# Side-chain replacements in a nanobody designed against ribosomal protein eL18

The target was large ribosomal subunit protein eL18 from Nanoarchaeum equitans.

Target sequence: MVKPTGPTDVNVRKLIRQLEKTKRPIFKYIAELLSKPKRRKKHFVVNLWKIEKHSNDGDTIIVPGKVLGSGELTKDVKVVALSFSQTALEKLKDKAIYLENFVEQAKDKKLPNTKILI

Starting nanobody, numbered sequentially: QVQLVETGGGLVQPGGSLRLSCTASGFDFDIYLMNWVRQAPGKGLEWLSGIMGSGSTTYYADSVKGRFTISRDNAKNTLYLQMNSLQPDDTAVYFCAKAVIFDVDDPRPGGFDIWGQGTQVTVSS

Predicted complex (target, then binder):
Amino acid sequence: MVKPTGPTDVNVRKLIRQLEKTKRPIFKYIAELLSKPKRRKKHFVVNLWKIEKHSNDGDTIIVPGKVLGSGELTKDVKVVALSFSQTALEKLKDKAIYLENFVEQAKDKKLPNTKILI
Amino acid sequence: QVQLVETGGGLVQPGGSLRLSCTASGFDFDIYLMNWVRQAPGKGLEWLSGIMGSGSTTYYADSVKGRFTISRDNAKNTLYLQMNSLQPDDTAVYFCAKAVIFDVDDPRPGGFDIWGQGTQVTVSS
Repeated sequence: MVKPTGPTDVNVRKLIRQLEKTKRPIFKYIAELLSKPKRRKKHFVVNLWKIEKHSNDGDTIIVPGKVLGSGELTKDVKVVALSFSQTALEKLKDKAIYLENFVEQAKDKKLPNTKILI
Repeated sequence: QVQLVETGGGLVQPGGSLRLSCTASGFDFDIYLMNWVRQAPGKGLEWLSGIMGSGSTTYYADSVKGRFTISRDNAKNTLYLQMNSLQPDDTAVYFCAKAVIFDVDDPRPGGFDIWGQGTQVTVSS
């Protein structure tokens, strides 16, 4: 049996298709990143301190992977990710947005101050 | 060890062409938005062009659009900039840079974590 080299999670594959259907370059890029084999997913793990370092008030920060809770986020930003650690959720509260929900809300909208962080 | 090394700079006459190369090592080159940036004498940094990890999408500053072409060969971990119709005000040190963050609506990245040492391009008669 040949070992899969891409995402095996049905929900992740569904999200990739949703992103590609938007026809928007940035969502297609995110879909490419999510399609990488899981051995490469360590590149998409971001702590709160990195978001704090690279963001400005009013930003929406998209992490195409998992957000962990190390550090603090004092800036007024929204954080969009595939998943969040429990610590990250406790610190972010209503600032945390799952990527699936974000894509549905944003597919027809301008995305000012929306940035990808990897 | 993470490294970017630019080559291909030199002296060229106005109207001439050069091809710059940037070889990457120490990171998964094919997942990152890669960029060319230049610094002319006595001036700040000017972002020129970017290319997404797969090479599927390219971005250009208005100052170079139509004259410069960014490309990448992910099998060789190499980024390229083909520069045509060079003019004296293109004289600068050219850097390749790895983006960590970029704006969805603005192709200019918000931050770079790795830079090369640069390669000098001089356009003079």

All structures and effects on binding were computed rather than measured, and may be mistaken.

## 1. Candidate p.Ser54Gly/p.Val100Leu/p.Gly111Glu

In the starting nanobody, the first reference, CDR2 Ser54 hydrogen-bonded to target Glu32. In CDR3, Val100 paired backbones with target Ile118, and Gly111 had no steady partner.

The replacements were predicted to be harmless but brought no gain, and were not kept. Gly54 bonded to target Glu32 through its backbone. Leu100 packed against target His54 and Glu111 hydrogen-bonded to it, but losses at target Ile118 and His43 may have offset these additions.

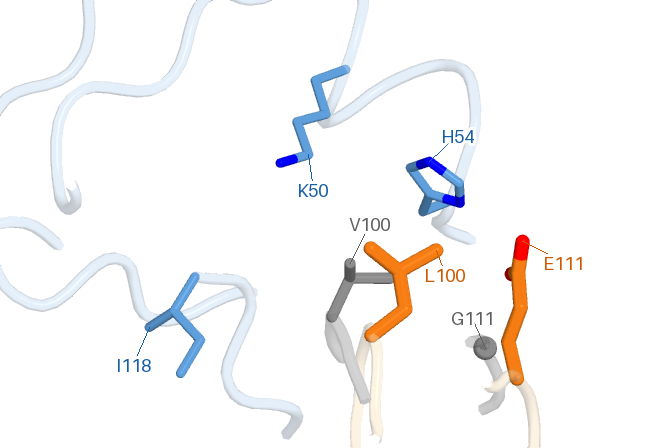
Replacements p.Val100Leu/p.Gly111Glu, with old side chains in gray, new ones in orange, and target Lys50, His54 and Ile118 in blue. The close-ups each come from a single predicted structure, whose polar contacts are dashed; some don't hold up in repeat predictions, and the text doesn't count them.

## 2. Candidate p.Ile31Asp/p.Met52Leu/p.Val100Leu/p.Gly111Glu

The same CDR3 pair accompanied changes at CDR1 Ile31, which lay against target Lys36, His43 and Phe44, and CDR2 Met52, which touched target Tyr29.

This set was also predicted to be neutral, leaving the reference unchanged. Asp31 formed salt bridges with target Lys36 and Arg40, Leu52 added target Pro25, and the CDR3 pair again met target His54. The contacts did not explain the lack of benefit.

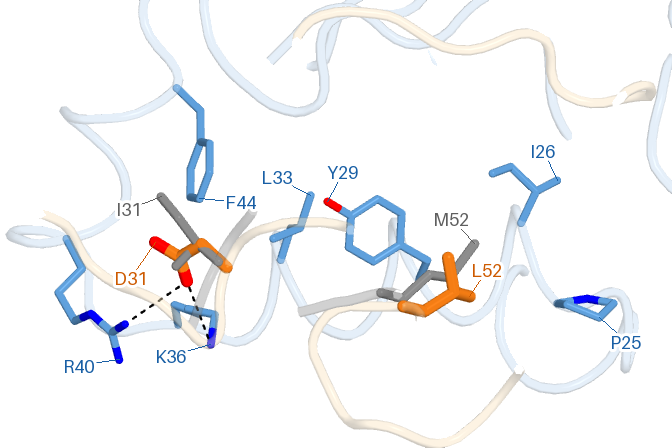
Replacements p.Ile31Asp/p.Met52Leu with target Pro25, Tyr29, Lys36 and Arg40.

## 3. Candidate p.Ile31Asp/p.Val100Leu

Only binder Ile31, beside target Lys36, His43 and Phe44, and binder Val100, paired with target Ile118, were replaced.

The pair was predicted to be harmful and was dropped. Asp31 bridged to target Lys36 and Lys42, while Leu100 merely kept the backbone bond. Binder Asp28 lost target His43 and binder Met52 lost target Tyr29, possibly outweighing the new charge pairs.

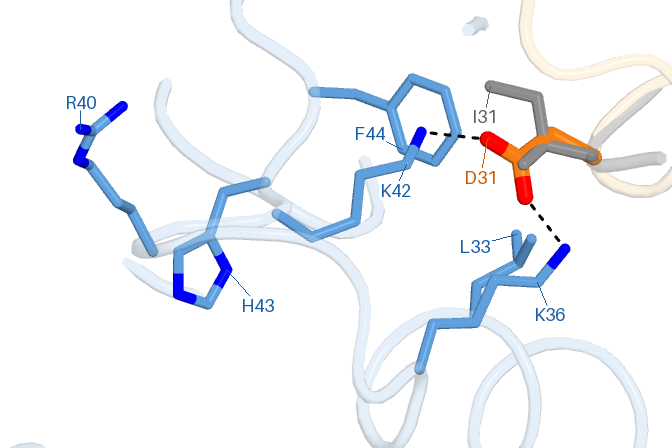
Replacement p.Ile31Asp with target Lys36, Lys42, His43 and Phe44.

## 4. Candidate p.Ile31Asp/p.Val100Leu/p.Gly111Glu

The preceding replacements, facing target Lys36 and Ile118, were combined with glutamate at the unengaged binder Gly111.

Predicted to be helpful, this candidate became the reference. Asp31 formed salt bridges with target Lys36, Lys38 and Arg39, Leu100 rested on target His54 and Leu117, and Glu111 hydrogen-bonded to that histidine. Only Glu111 distinguished it from candidate 3, suggesting that a carboxylate reaching the histidine secured CDR3 in this background. Candidate 2 differed only by Leu52, which apparently cancelled the gain there.

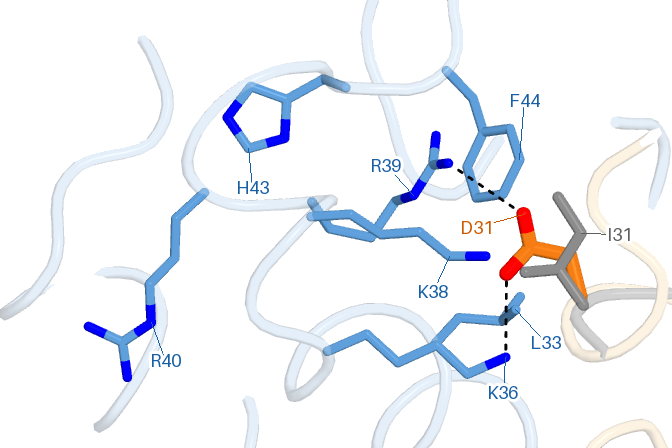
Replacement p.Ile31Asp with target Lys36, Lys38, Arg39 and Phe44.

## 5. Candidate p.Asp30Tyr/p.Leu33Lys/p.Met52Trp/p.Val104Leu

Binder Asp30 bridged to target Lys36 and Lys38, while binder Leu33 and Met52 contacted target Tyr29. CDR3 Val104 sat among target Ile26, Leu111 and Thr114.

The combination was predicted to be severely harmful and was discarded. The nanobody could not be placed reliably on the target, so no new contacts could be assigned. Lost charge pairing and added bulk were plausible causes, but no replacement was isolated.

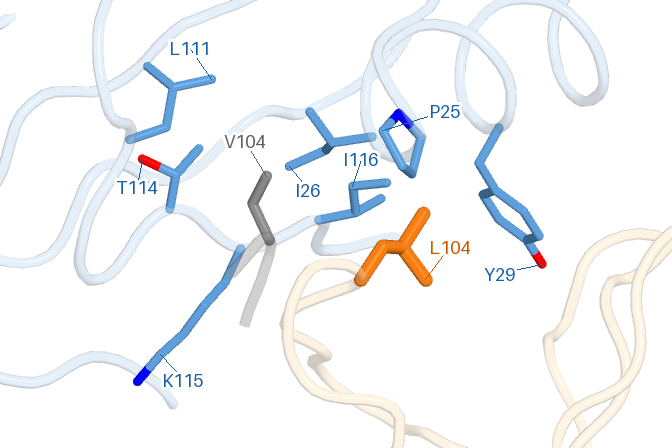
Replacement p.Val104Leu with target Ile26, Leu111, Thr114 and Ile116.

## 6. Candidate p.Ser56Asp/p.Arg108Ser

CDR2 Ser56 hydrogen-bonded to target Glu32, whereas CDR3 Arg108 had no lasting target contact.

A harmful effect was predicted, and the reference stood. Asp56 paired with target Lys28 but lay near the negatively charged target Glu32, and binder Asp30 and Asp31 lost their bridges to target Lys38. Repulsion may have contributed, as may the loss of Arg108, although Ser108 was equally unengaged.

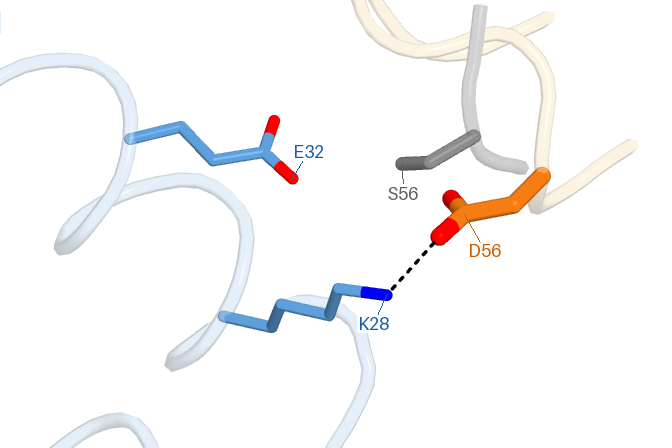
Replacement p.Ser56Asp with target Lys28 and Glu32.

## 7. Candidate p.Ser54Gly/p.Pro109Arg

Binder Ser54 hydrogen-bonded to target Glu32, and CDR3 Pro109 had no regular partner.

These replacements were predicted to be helpful and were carried forward. Gly54 bonded to target Glu32 through its backbone, Arg109 hydrogen-bonded to target Asn113, and binder Thr57 settled against target Pro25. Glycine may have let CDR2 sit closer while arginine extended the reach of CDR3, but their contributions were not separated.

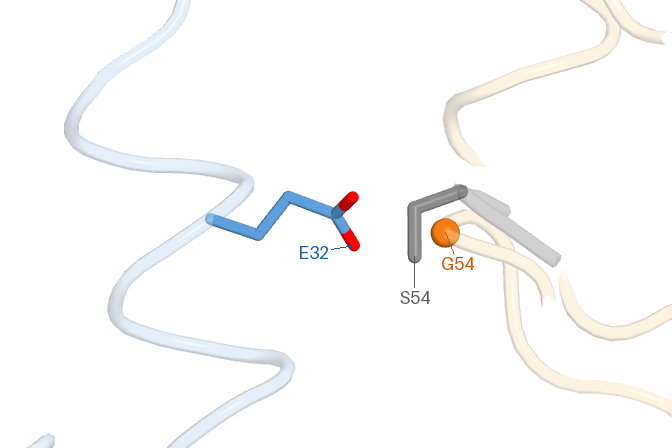
Replacement p.Ser54Gly with target Glu32.

## 8. Candidate p.Asp31Val/p.Ile101Leu

Binder Asp31 bridged to target Lys36 and touched target Leu33 and Phe44. CDR3 Ile101 lay against target His54, Lys115 and Leu117.

The candidate was predicted to be harmful and was set aside. Leu101 kept the same partners, and Val31 retained the packing without the salt bridge. The missing charge was the likelier cause, although the altered shape at binder position 101 could also have mattered.

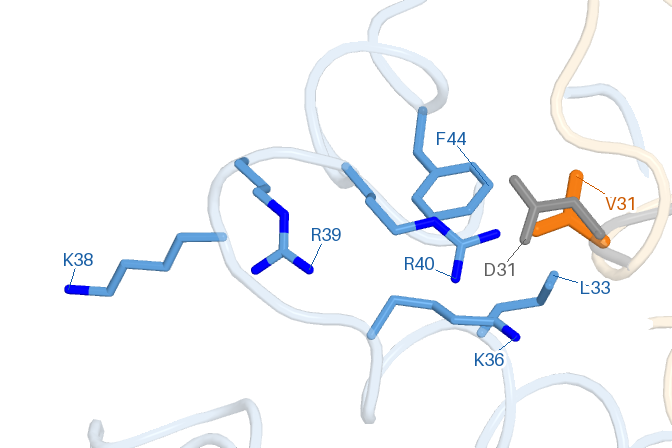
Replacement p.Asp31Val with target Leu33, Lys36 and Phe44.

## 9. Candidate p.Asp31Trp/p.Phe102Leu/p.Asp105Ala/p.Glu111Arg

Binder Asp31 and Glu111 engaged target Lys36 and His54, respectively. In CDR3, Phe102 packed against target Tyr29 and Ile116, and Asp105 grazed target Leu111.

A strongly harmful effect was predicted, so nothing was retained. Trp31 spread over the basic target segment from Lys36 to Phe44 without a salt bridge, and Arg111 lost the histidine hydrogen bond. Leu102 kept the earlier contacts, while Ala105 made only marginal ones. Removing two engaged carboxylates probably cost more than the extra packing supplied.

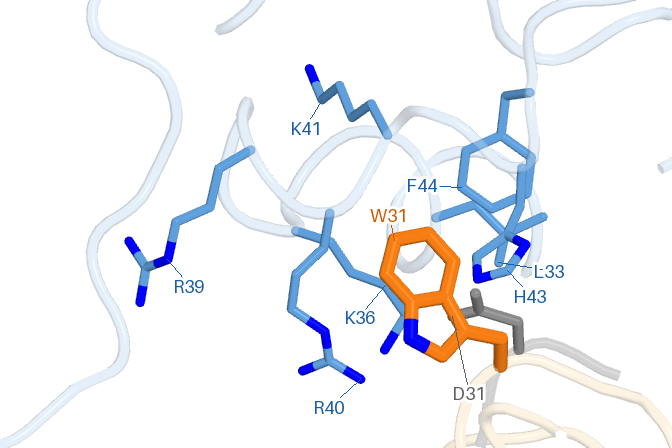
Replacement p.Asp31Trp with target Lys36, Arg40, Lys41, His43 and Phe44.

## 10. Candidate p.Leu33Met/p.Asp105Ile/p.Gly110Ala

CDR1 Leu33 only brushed target Tyr29, as binder Asp105 did target Leu111. CDR3 Gly110 had no steady contact.

The set was predicted to be harmless, without benefit, and was not adopted. Met33 remained marginal, Ile105 skimmed target Lys110, Leu111 and Pro112, and Ala110 found no partner. Such peripheral contacts were consistent with little change.

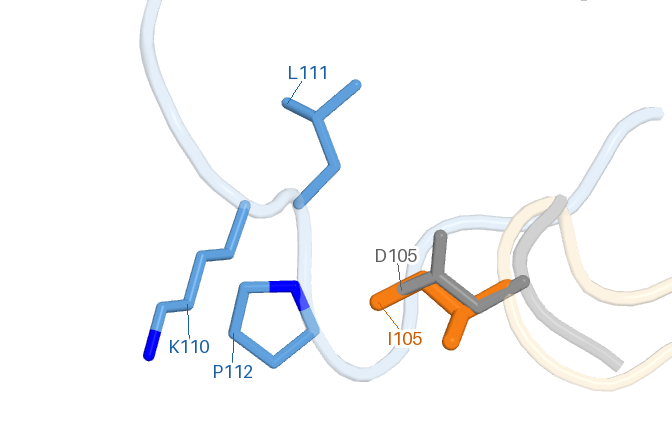
Replacement p.Asp105Ile with target Lys110, Leu111 and Pro112.

## 11. Candidate p.Leu33Met/p.Arg108Ser

Binder Leu33, in light contact with target Tyr29, was replaced together with the unengaged binder Arg108.

This pairing was predicted to be harmful and was not kept. Met33 made a backbone hydrogen bond to target Tyr29, but binder Phe102 lost that tyrosine and binder Asp31 its salt bridge. Ser108 again had no partner. Its presence in candidate 6 as well suggested an indirect role for Arg108, which the contacts did not reveal.

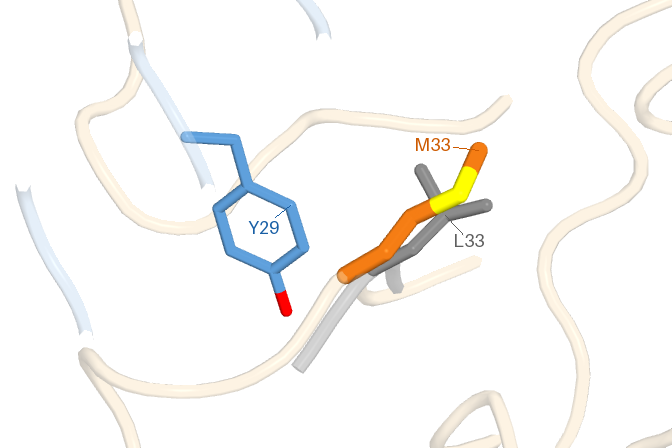
Replacement p.Leu33Met with target Tyr29.

## 12. Candidate p.Asp31Tyr/p.Ile101Leu/p.Val104Tyr

Binder Asp31 paired with target Lys36, and binder Ile101 touched target His54, Lys115 and Leu117. Binder Val104 nestled among target Ile26, Thr114 and Ile116.

Together the replacements were predicted to be very harmful, and the reference remained. Tyr31 exchanged the salt bridge for packing and bonds to the target backbone, while Leu101 kept its neighbors. Tyr104 reached toward target Pro25 and stopped packing against target Thr114 and Ile116. Its ring may have been too large for the site, compounding the lost charge.

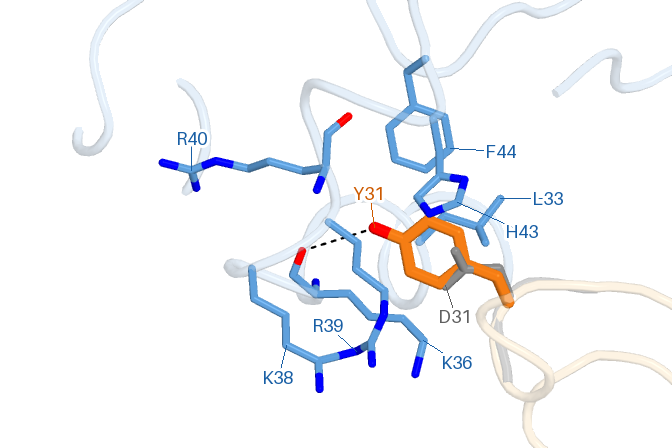
Replacement p.Asp31Tyr with target Lys36, Arg39, Arg40 and His43.

## 13. Candidate p.Asp31Ile/p.Glu111Gly

Binder Asp31 and Glu111, the partners of target Lys36 and His54, reverted to their starting identities.

The reversion was predicted to be highly harmful and was dropped. Ile31 packed without a salt bridge, Gly111 lost the histidine, and binder Leu100, Phe102 and Val104 each lost some packing. The two acids therefore seemed to help seat the hydrophobic part of CDR3.

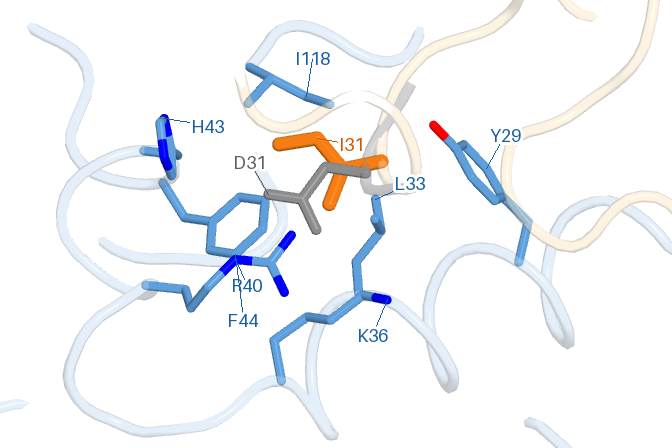
Replacement p.Asp31Ile with target Leu33, Lys36, His43 and Phe44.

## 14. Candidate p.Asp31Phe/p.Phe102Tyr

Binder Asp31 bridged to target Lys36, and binder Phe102 lay against target Tyr29 and Ile116.

Predicted to be harmful, the pair was not retained. Phe31 packed against target Lys36 and Arg40 but could not complement their charge. Tyr102 traded target Tyr29 for Ile26, perhaps to accommodate its hydroxyl. Either change could have been responsible.

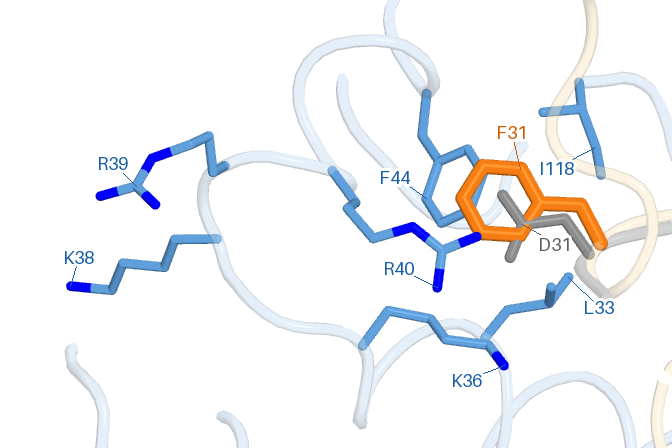
Replacement p.Asp31Phe with target Leu33, Lys36, Arg40 and Phe44.

## 15. Candidate p.Met52Leu/p.Ser56Asp/p.Asp105Ile/p.Gly110Ala

Binder Met52 rested on target Tyr29 and binder Asp105 grazed target Leu111. Binder Ser56 and Gly110 lacked steady partners.

The combination was predicted to be helpful and became the reference. Leu52 kept the tyrosine contact, Asp56 bridged to target Lys28, Ile105 packed against target Leu111, and Ala110 remained unengaged. Unlike in candidate 6, Asp56 replaced no hydrogen bond and showed no close approach to target Glu32, and binder Arg108 was preserved. Each replacement had appeared earlier in a candidate without benefit, so the gain probably depended on context.

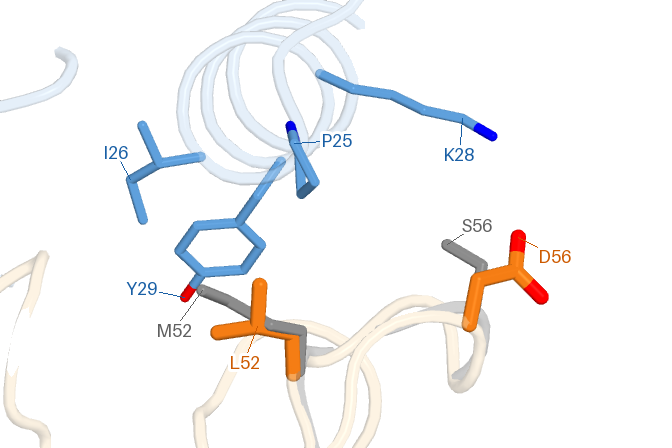
Replacements p.Met52Leu/p.Ser56Asp with target Pro25, Ile26, Lys28 and Tyr29.

## Final design and target preferences

Candidate 15, which also carried the replacements of candidates 4 and 7, was the best overall. It had a confidently modelled interface and was predicted to be far better than the starting nanobody.

Final sequence: QVQLVETGGGLVQPGGSLRLSCTASGFDFDDYLMNWVRQAPGKGLEWLSGILGGGDTTYYADSVKGRFTISRDNAKNTLYLQMNSLQPDDTAVYFCAKALIFDVIDPRRAEFDIWGQGTQVTVSS

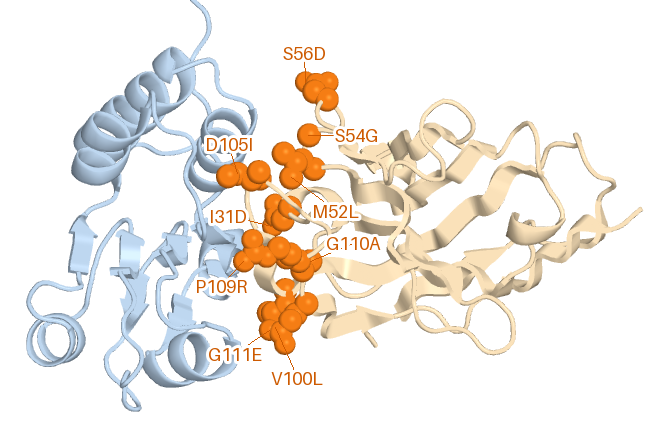
The final complex, with the target in pale blue, the binder in pale orange, and side chains differing from the start as orange spheres.

The predictions favored an acidic CDR1, with Asp28, Asp30 and Asp31 facing target Lys36 and Arg40. They also favored hydrophobic CDR3 residues at 100, 101, 102, 104 and 105, along a stretch that paired backbones with target Thr114, Ile116 and Ile118. Binder Glu111, bonded to target His54, had the clearest individual support. In CDR2, Leu52 against target Tyr29, a small residue at 54 and Asp56 opposite target Lys28 were favored only in combination.

The predictions disfavored trading binder Asp31 for hydrophobic or aromatic residues once Glu111 was present. They also argued against enlarging binder Val104, altering Ile101 or Phe102, or removing Arg108, although each of these changes was tested only alongside others.